# Designing a minibinder for the strands of a DapH/DapD/GlmU-related protein

The surface covered by the binder consists of two largely hydrophobic strands, the polar loop between them, and a further loop carrying both charges. It lies at the start of the target sequence, which comes from a bacterial DapH/DapD/GlmU-related protein and may represent a single domain.

Target sequence: MDLRLEVLKSEAAVLIGDNVKINDYCHIGAITTISIFDNCLIGSRVTIVDHEHGVYVDAVGSNLSHPDTPPDSRELKGSPITIESNSWLGEGVVVLSGVTIGEGSIIGANAVVTHSIPKYSIAVGVPAKVIKKFNFTSNTWEKT

Starting binder, 63 residues: SLPVSVRVRPAPNGDELEVDINVEAEDDGEVWRIEVRLRVPLGDVSVEVVQDGDRLRVDVTVR

Computed backbone of the complex, before any changes:
């Protein structure tokens, strides 16, 4: 098993709760906060990184990164990642900045999670999309 | 000095290890930290802690 945890000086933290299993070759890198809550199962080769080099989305007061600069010279931007309790991330999953994976949710192997996933959901693909939600009235996983 | 706490003990089920890692760095009133509890396979556990400027890295290896 090989696991890499990284934090940068920015009040950053990597916080992992109780009974979390992380398989081989995972990388967790934070410039904000990455939290993994209790009982989560993280598959092999999962990447959880809460930041990126530069800004590419137009917003008030933002300076967009220029493509002729070296990427490593661009300012890091990040948003917190939260993996809520009882979640299962399949092998090769990538979780991007600002994502919350809701309680009891399942992310299919090799999915790229670009937006938060609701609790009790199954999401797959690139980009990840919810394909099932648990219905507590029927006690079944229902197609969306 | 960099405060580092690493504890390795058998898990209650007896076929895994529990690895508790607490590392904290402070500079200019800013604090950045790694506080983790891991369930890992039985084996030889190695924890490497490196501080390189503004980066704190922890590598966990089980062989």
């Amino acid at each position: 098993m090989d696991l890499r945890l990284e934090v940068l000086k920015s009040e950053a933290a990597v916080l992992i709760g109780d009974n979390v299993k992380i398989n081989d070759y995972c990388h967790i890198g934070a410039i904000t906060t990455i939290s993994i809550f209790d009982n989560c199962l993280i598959g092999s080769r999962v990447t959880i990184v809460d930041h990126e080099h530069g800004v590419y989305v137009d917003a008030v007061g933002s300076n967009l990164s220029h493509p002729d600069t070296p990427p490593d010279s661009r300012e890091l931007k990040g948003s917190p990642i939260t993996i809520e309790s009882n979640s299962w991330l399949g092998e090769g999953v990538v979780v991007l900045s600002g994502v919350t994976i809701g309680e009891g949710s399942i992310i299919g192997a090799n999915a790229v999670v670009t937006h938060s996933i609701p609790k009790y959901s199954i999401a797959v693909g690139v980009p990840a999309k919810v394909i099932k939600k648990f219905n507590f009235t029927s006690n079944t996983w229902e197609k969306t | 000095s960099l405060p580092v706490s690493v504890r390795v003990r058998p898990a209650p089920n007896g076929d895994e290890l529990e690895v508790d890692i607490n590392v904290e760095a402070e500079d200019d009133g800013e604090v950045w930290r790694i506080e983790v509890r891991l369930r890992v396979p039985l084996g030889d556990v190695s924890v490497e802690v490196v501080q390189d400027g503004d980066r704190l890295r922890v590598d966990v290896t089980v062989r």

The binder's fifth strand makes backbone hydrogen bonds along target Met1 to Val7, and its third strand does the same along target Ala12 to Val20. All structures here are generated by a model, and the effects on binding are computed from them rather than measured. Each round makes substitutions in the reference, the best binder so far.

## The paired strands

Problem 1. Binder Glu16 forms a salt bridge with target Lys21, while binder Leu56 and Val58 pair with the backbones of target Val7 and Leu5. What happens with E16N, L56P and V58F?

Solution. Computed binding falls sharply, and no reliable pose emerges. Proline lacks the amide hydrogen used in strand pairing, and phenylalanine may be too bulky, but their effects cannot be separated from that of E16N. The starting design remains the reference.

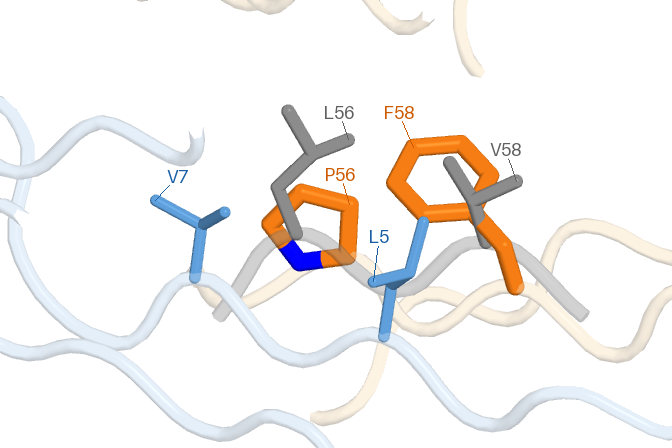
V58F and L56P beside target Leu5 and Val7, with old side chains gray, new ones orange and target residues blue. Each close-up shows one of several predicted models, with close polar atoms joined by dashes; only those that persist from model to model count as bonds in the text.

Problem 2. Binder Leu38 rests against target Leu3, Ile16 and Ile22, and binder Val60 pairs with the backbone of target Leu3. How do L38M and V60I fare?

Solution. The design is predicted to bind more tightly and becomes the reference. Met38 retains target Leu3 and Ile22, while Ile60 keeps the pairing and adds packing against target Met1 and Leu3. Together they may fill this hydrophobic patch better, although position 38 leaves target Ile16 and some packing elsewhere is lost.

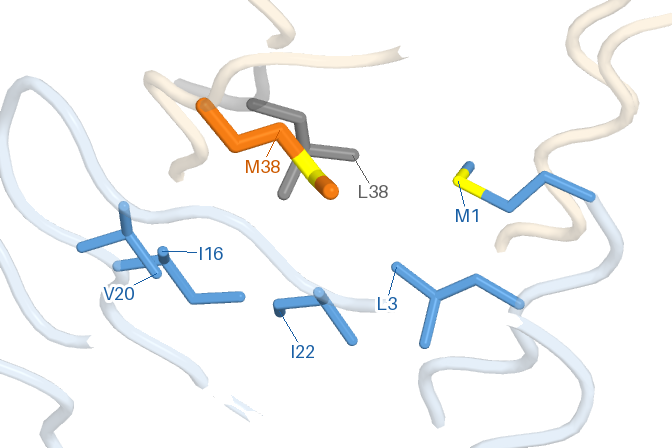
L38M among target Met1, Leu3, Ile16, Val20 and Ile22.

Problem 3. Binder Arg57 touches target Glu6 and the similarly charged Arg4, and binder Val58 pairs with target Leu5. What follows from R57Q and V58F?

Solution. The pair is predicted to destabilize the complex severely and is dropped. The binder cannot be placed with confidence. V58F also appears in round 1, which casts suspicion on its large ring without isolating it.

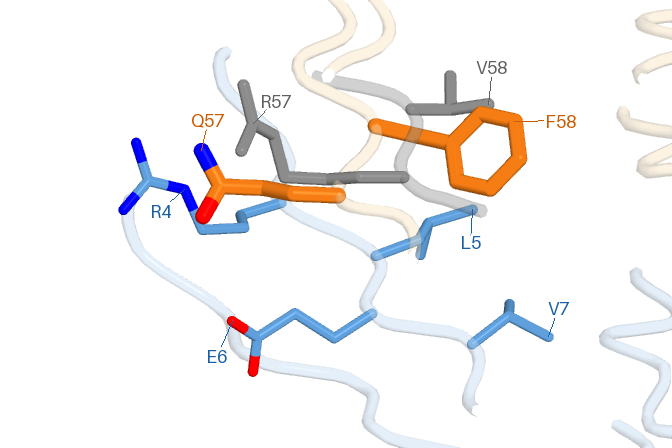
R57Q and V58F opposite target Arg4, Leu5, Glu6 and Val7.

Problem 4. Binder Glu30 hydrogen-bonds to target Ser10, binder Met38 contacts target Leu3 and Ile22, and binder Arg55 meets target Glu6 and Leu8. What do E30H, M38R and R55L do?

Solution. Predicted binding is far weaker, so the reference stays. There is no dependable pose to inspect. Placing arginine's charge among hydrophobic residues is a plausible cause, though the other substitutions may contribute.

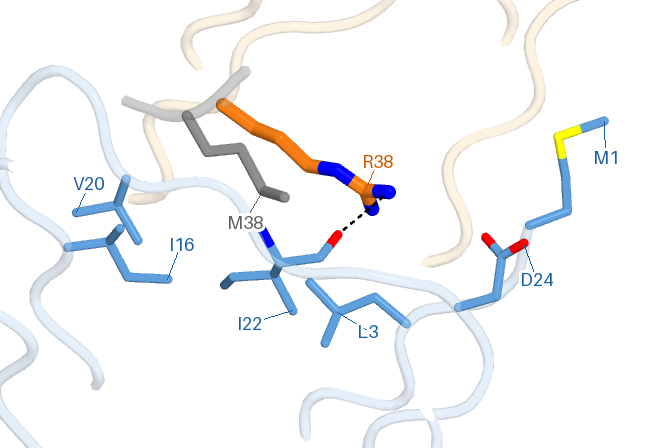
M38R with target Met1, Leu3, Ile16, Val20, Ile22 and Asp24.

Problem 5. Binder Val36 sits against target Ile16. Does V36I, which adds a single carbon, make a difference?

Solution. It is predicted to be very harmful and is not kept. The model finds no convincing arrangement for the complex. Since both side chains are hydrophobic and favor strands, the likely problem is lack of room.

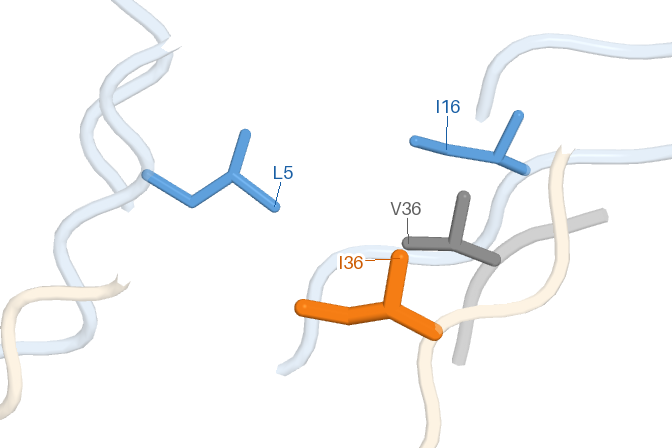
V36I near target Leu5 and Ile16.

## Around target Lys21 and Leu15

Problem 6. Binder Glu16 makes a salt bridge with target Lys21. Binder Arg39 touches that lysine and hydrogen-bonds to target Asn19. What comes of E16F and R39E?

Solution. Computed binding goes down, and the reference holds. Phe16 lies against target Lys21, and Glu39 takes over the salt bridge but lacks the hydrogen bond to target Asn19. Binder Ile60 also loses target Met1. The relocated bridge apparently fails to make up for the other changes.

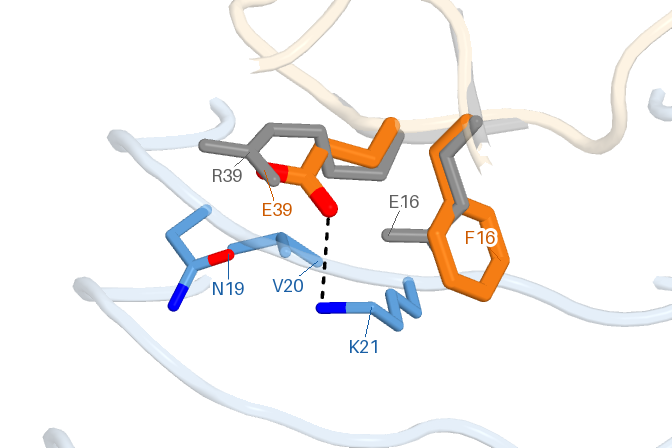
R39E and E16F beside target Asn19, Val20 and Lys21.

Problem 7. Binder Glu35 pairs with the backbones of target Val14 and Ile16 and leans on target Leu15. What is the effect of E35S?

Solution. Predicted binding is about the same, and Glu35 stays. Serine preserves the backbone bonds but no longer reaches target Leu15, while binder Arg39 loses its packing against target Lys21. The backbone seems to matter most at position 35.

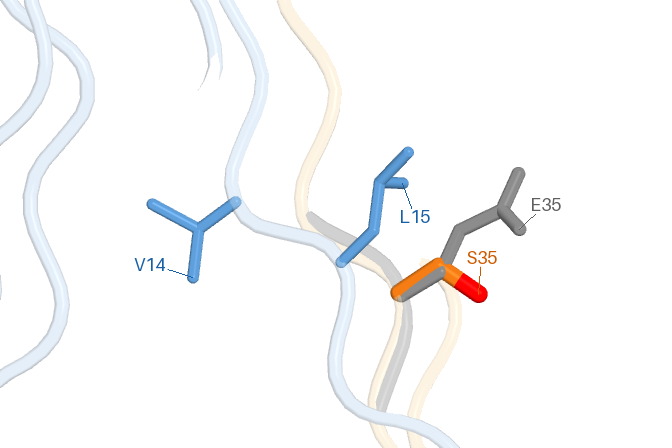
E35S next to target Val14 and Leu15.

## The rim of the interface

Problem 8. Binder Gln51, on the fourth strand, has no lasting contact with the target. Does Q51R matter?

Solution. It is predicted to be helpful and enters the reference. Arg51 makes no lasting contact either, and binder Ile60 loses its packing against target Met1. The contacts do not explain this gain.

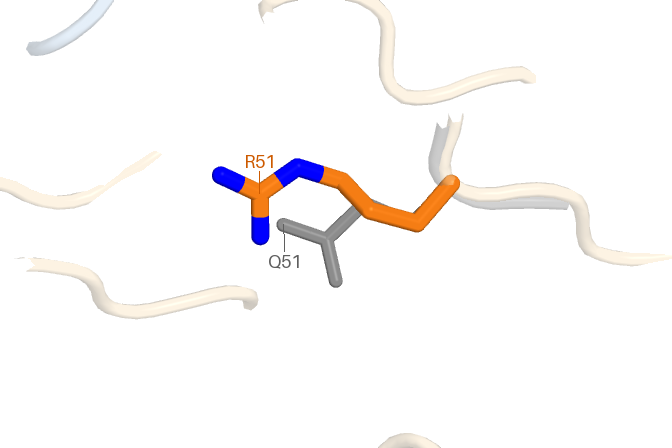
Q51R, with no target residue near enough to draw.

Problem 9. Binder Glu30 touches and hydrogen-bonds to target Ser10, while binder Val50, on the fourth strand, has no consistent target partner. Where do E30K and V50E lead?

Solution. Computed binding goes up, and both are carried forward. Lys30 touches target Ser10 without the hydrogen bond, and Glu50 finds no partner. The salt bridge to target Glu6 passes from binder Arg55 to Arg57, and binder Arg39 and Ile60 regain contacts with target Asn19 and Met1, respectively. Lysine may suit the nearby target Glu11 better than glutamate does, but neither substitution is tested alone.

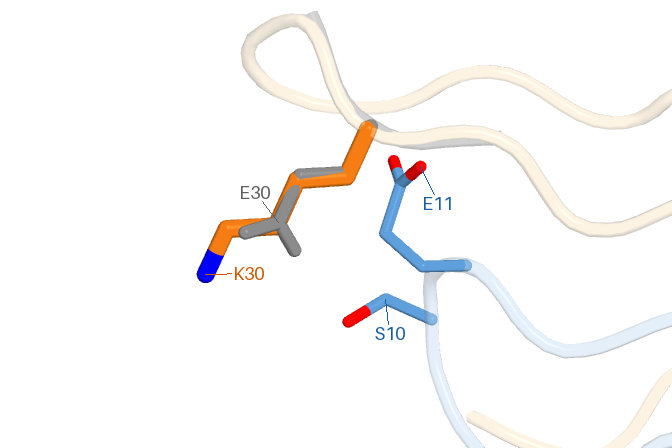
E30K beside target Ser10 and Glu11.

Problem 10. Binder Pro3 in the first strand, Ala11 in a loop and Glu18 in the second strand all lack persistent target contacts. What do P3S, A11L and E18R bring?

Solution. They are predicted to stabilize the complex, giving a new reference. Arg18 forms a salt bridge with target Asp18, and binder Arg37 gains backbone pairing with target Asn19. Binder Ser3 and Leu11 remain unengaged. The new charge pair is the most visible explanation, although the gain belongs to the substitutions as a group.

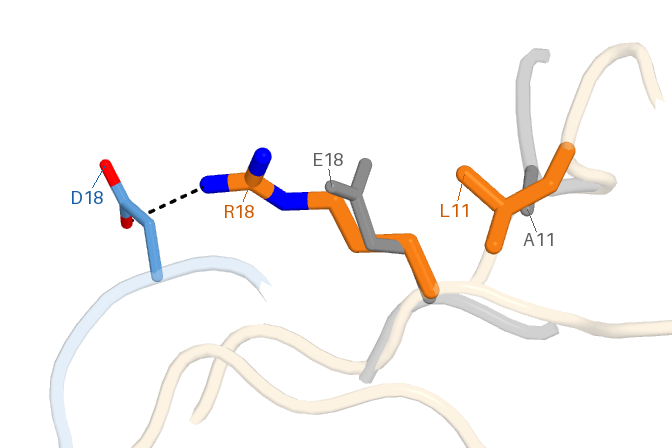
E18R and A11L, shown with target Asp18.

## The Asp18 to Lys21 loop and first strand of the target

Problem 11. Binder Glu16 bridges to target Lys21, and binder Val58 pairs with target Leu5. How does the complex respond to E16D and V58T?

Solution. Computed binding hardly moves, and the reference is unchanged. Thr58 keeps the pairing, probably helped by its valine-like shape. The shorter Asp16 loses the bridge, and binder Asp54 and Arg63 lose their bonds to target Lys9 and Asp2. These interactions appear dispensable here, unless the substitutions offset each other.

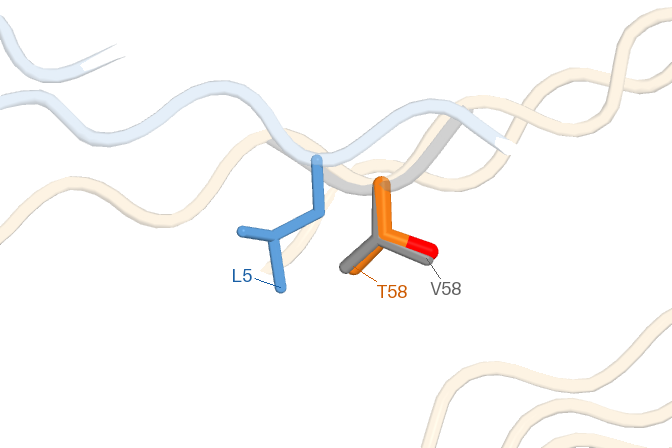
V58T opposite target Leu5.

Problem 12. Binder Arg18 forms a salt bridge with target Asp18. What does R18K change?

Solution. The substitution is predicted to be harmless but offers no clear gain, so Arg18 stays. Lysine makes the same bridge, suggesting that either positive side chain serves.

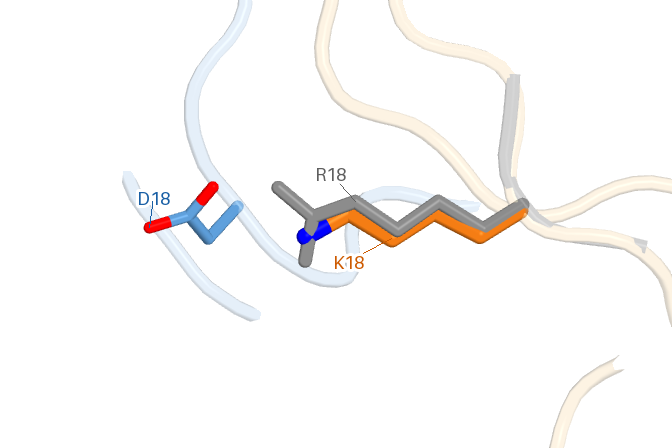
R18K beside target Asp18.

Problem 13. Binder Arg39 hydrogen-bonds to target Asn19, pairs with target Val20 and lies against target Asn19 and Lys21. What about R39K?

Solution. Predicted binding is essentially level, and the reference keeps arginine. Lys39 gives up only the packing against target Asn19. Another long hydrogen-bond donor seems able to do much the same job.

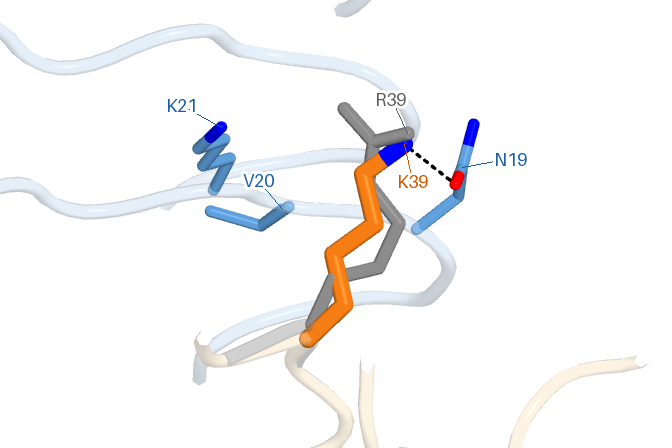
R39K alongside target Asn19, Val20 and Lys21.

Problem 14. Binder Glu16 pairs its charge with target Lys21, and binder Leu56 bonds to the backbone of target Val7. What results from E16K and L56F?

Solution. The design is predicted to bind much more weakly and is set aside. Lys16 puts a positive charge near target Lys21. Phe56 stays paired, but hydrogen bonding to the backbone of target Lys9 shifts from binder Asp54 to Trp32. Repulsion may cost more than merely losing the bridge, and the ring may disturb the adjacent binder loop.

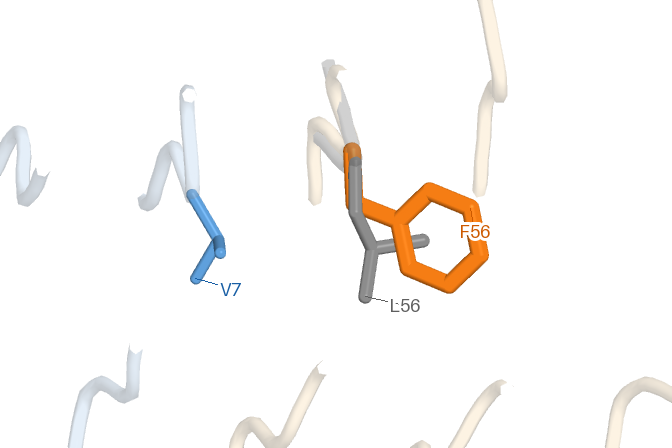
L56F next to target Val7.

## Side chains along the third and fifth binder strands

Problem 15. Binder Trp32 covers target Val7, Lys9 and Ser10, and binder Glu35 touches target Leu15. How do W32L and E35R affect the complex?

Solution. They are predicted to destabilize it, and neither is kept. Leu32 touches the same residues as tryptophan. Arg35 stays paired but loses target Leu15, and binder Arg57 loses its bridge to target Glu6. Serine gives up the Leu15 contact harmlessly in round 7, so leucine's smaller surface or the charge reversal is a likelier cause.

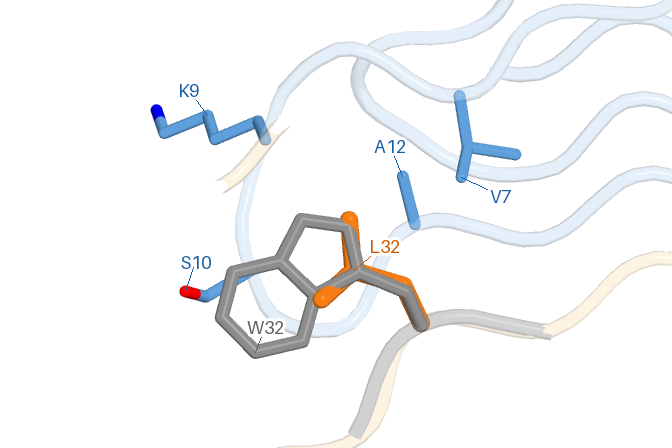
W32L with target Val7, Lys9, Ser10 and Ala12.

Problem 16. Binder Glu35 lies against target Leu15 while pairing with target Val14 and Ile16. What does E35M do on its own?

Solution. Computed binding stays about where it is, as does the reference. Methionine preserves both packing and pairing. As with serine, this suggests that position 35 does not need a negative charge.

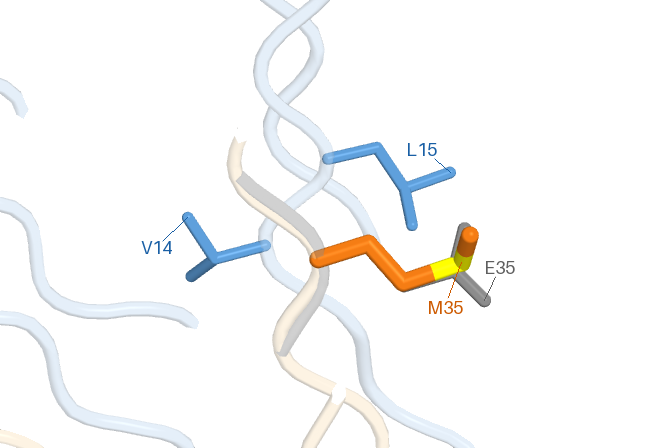
E35M beside target Val14 and Leu15.

Problem 17. Binder Val40 and Val62 both touch target Met1, and binder Leu56 pairs with target Val7. What happens with V40M, L56R and V62A?

Solution. Predicted binding drops steeply, and the substitutions are discarded. Met40 still touches target Met1, whereas Ala62 keeps only its backbone pairing. Arg56 stays paired and lies against target Val7. Among other shifts, binder Asp54 and Arg63 lose their bonds to target Lys9 and Asp2, but round 11 tolerates those losses. Thinner packing around target Met1, or a charge beside target Val7, may matter more.

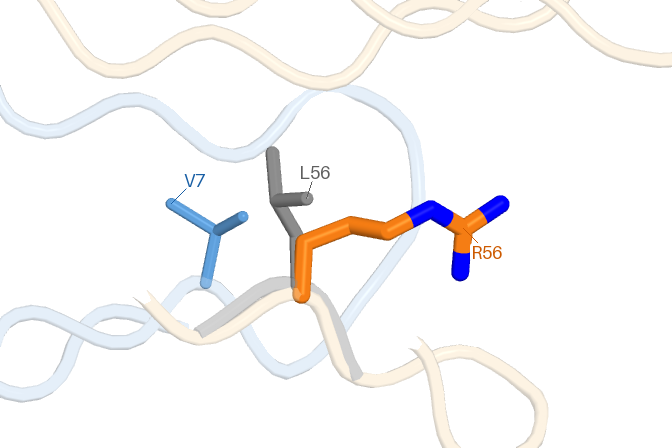
L56R next to target Val7.

## The whole interface

The best design is the one from round 10, which carries P3S, A11L, E18R, E30K, L38M, V50E, Q51R and V60I. It is predicted to bind far more tightly than the start, and its interface is modelled with confidence.

Final binder: SLSVSVRVRPLPNGDELRVDINVEAEDDGKVWRIEVRMRVPLGDVSVEVERDGDRLRVDITVR

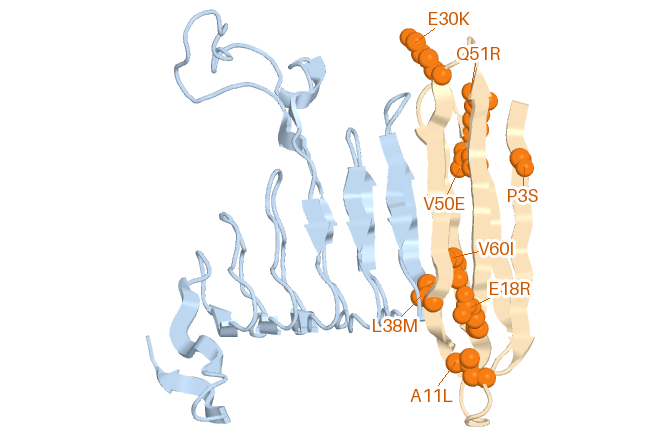
The final complex, with the target pale blue, the binder pale orange and side chains that differ from the start as orange spheres.

The predictions favor a binder that pairs with both target strands and packs closely against their hydrophobic side chains. Binder Met38 and Ile60 meet target Leu3, binder Val40 and Val62 meet target Met1, and binder Trp32 and Ile34 meet target Val7. Size appears critical at binder position 36, where valine is strongly preferred over isoleucine.

Around this core, the predictions favor complementary polar groups on the binder: arginine or lysine at 18 for target Asp18, either one at 39 for target Asn19, and an acidic residue at 16, near target Lys21. Binder position 35 accepts glutamate, serine or methionine, and 58 appears to accept valine or threonine. Binder Arg51 is favored for reasons the contacts do not show.

The choices to avoid in the binder are proline, phenylalanine or arginine at 56, phenylalanine at 58, arginine at 38, lysine at 16, glutamate at 39, and smaller side chains at 32 or 62. Each accompanies weaker predicted binding, but only in combination with other substitutions, so these warnings are less certain than the one against isoleucine at 36.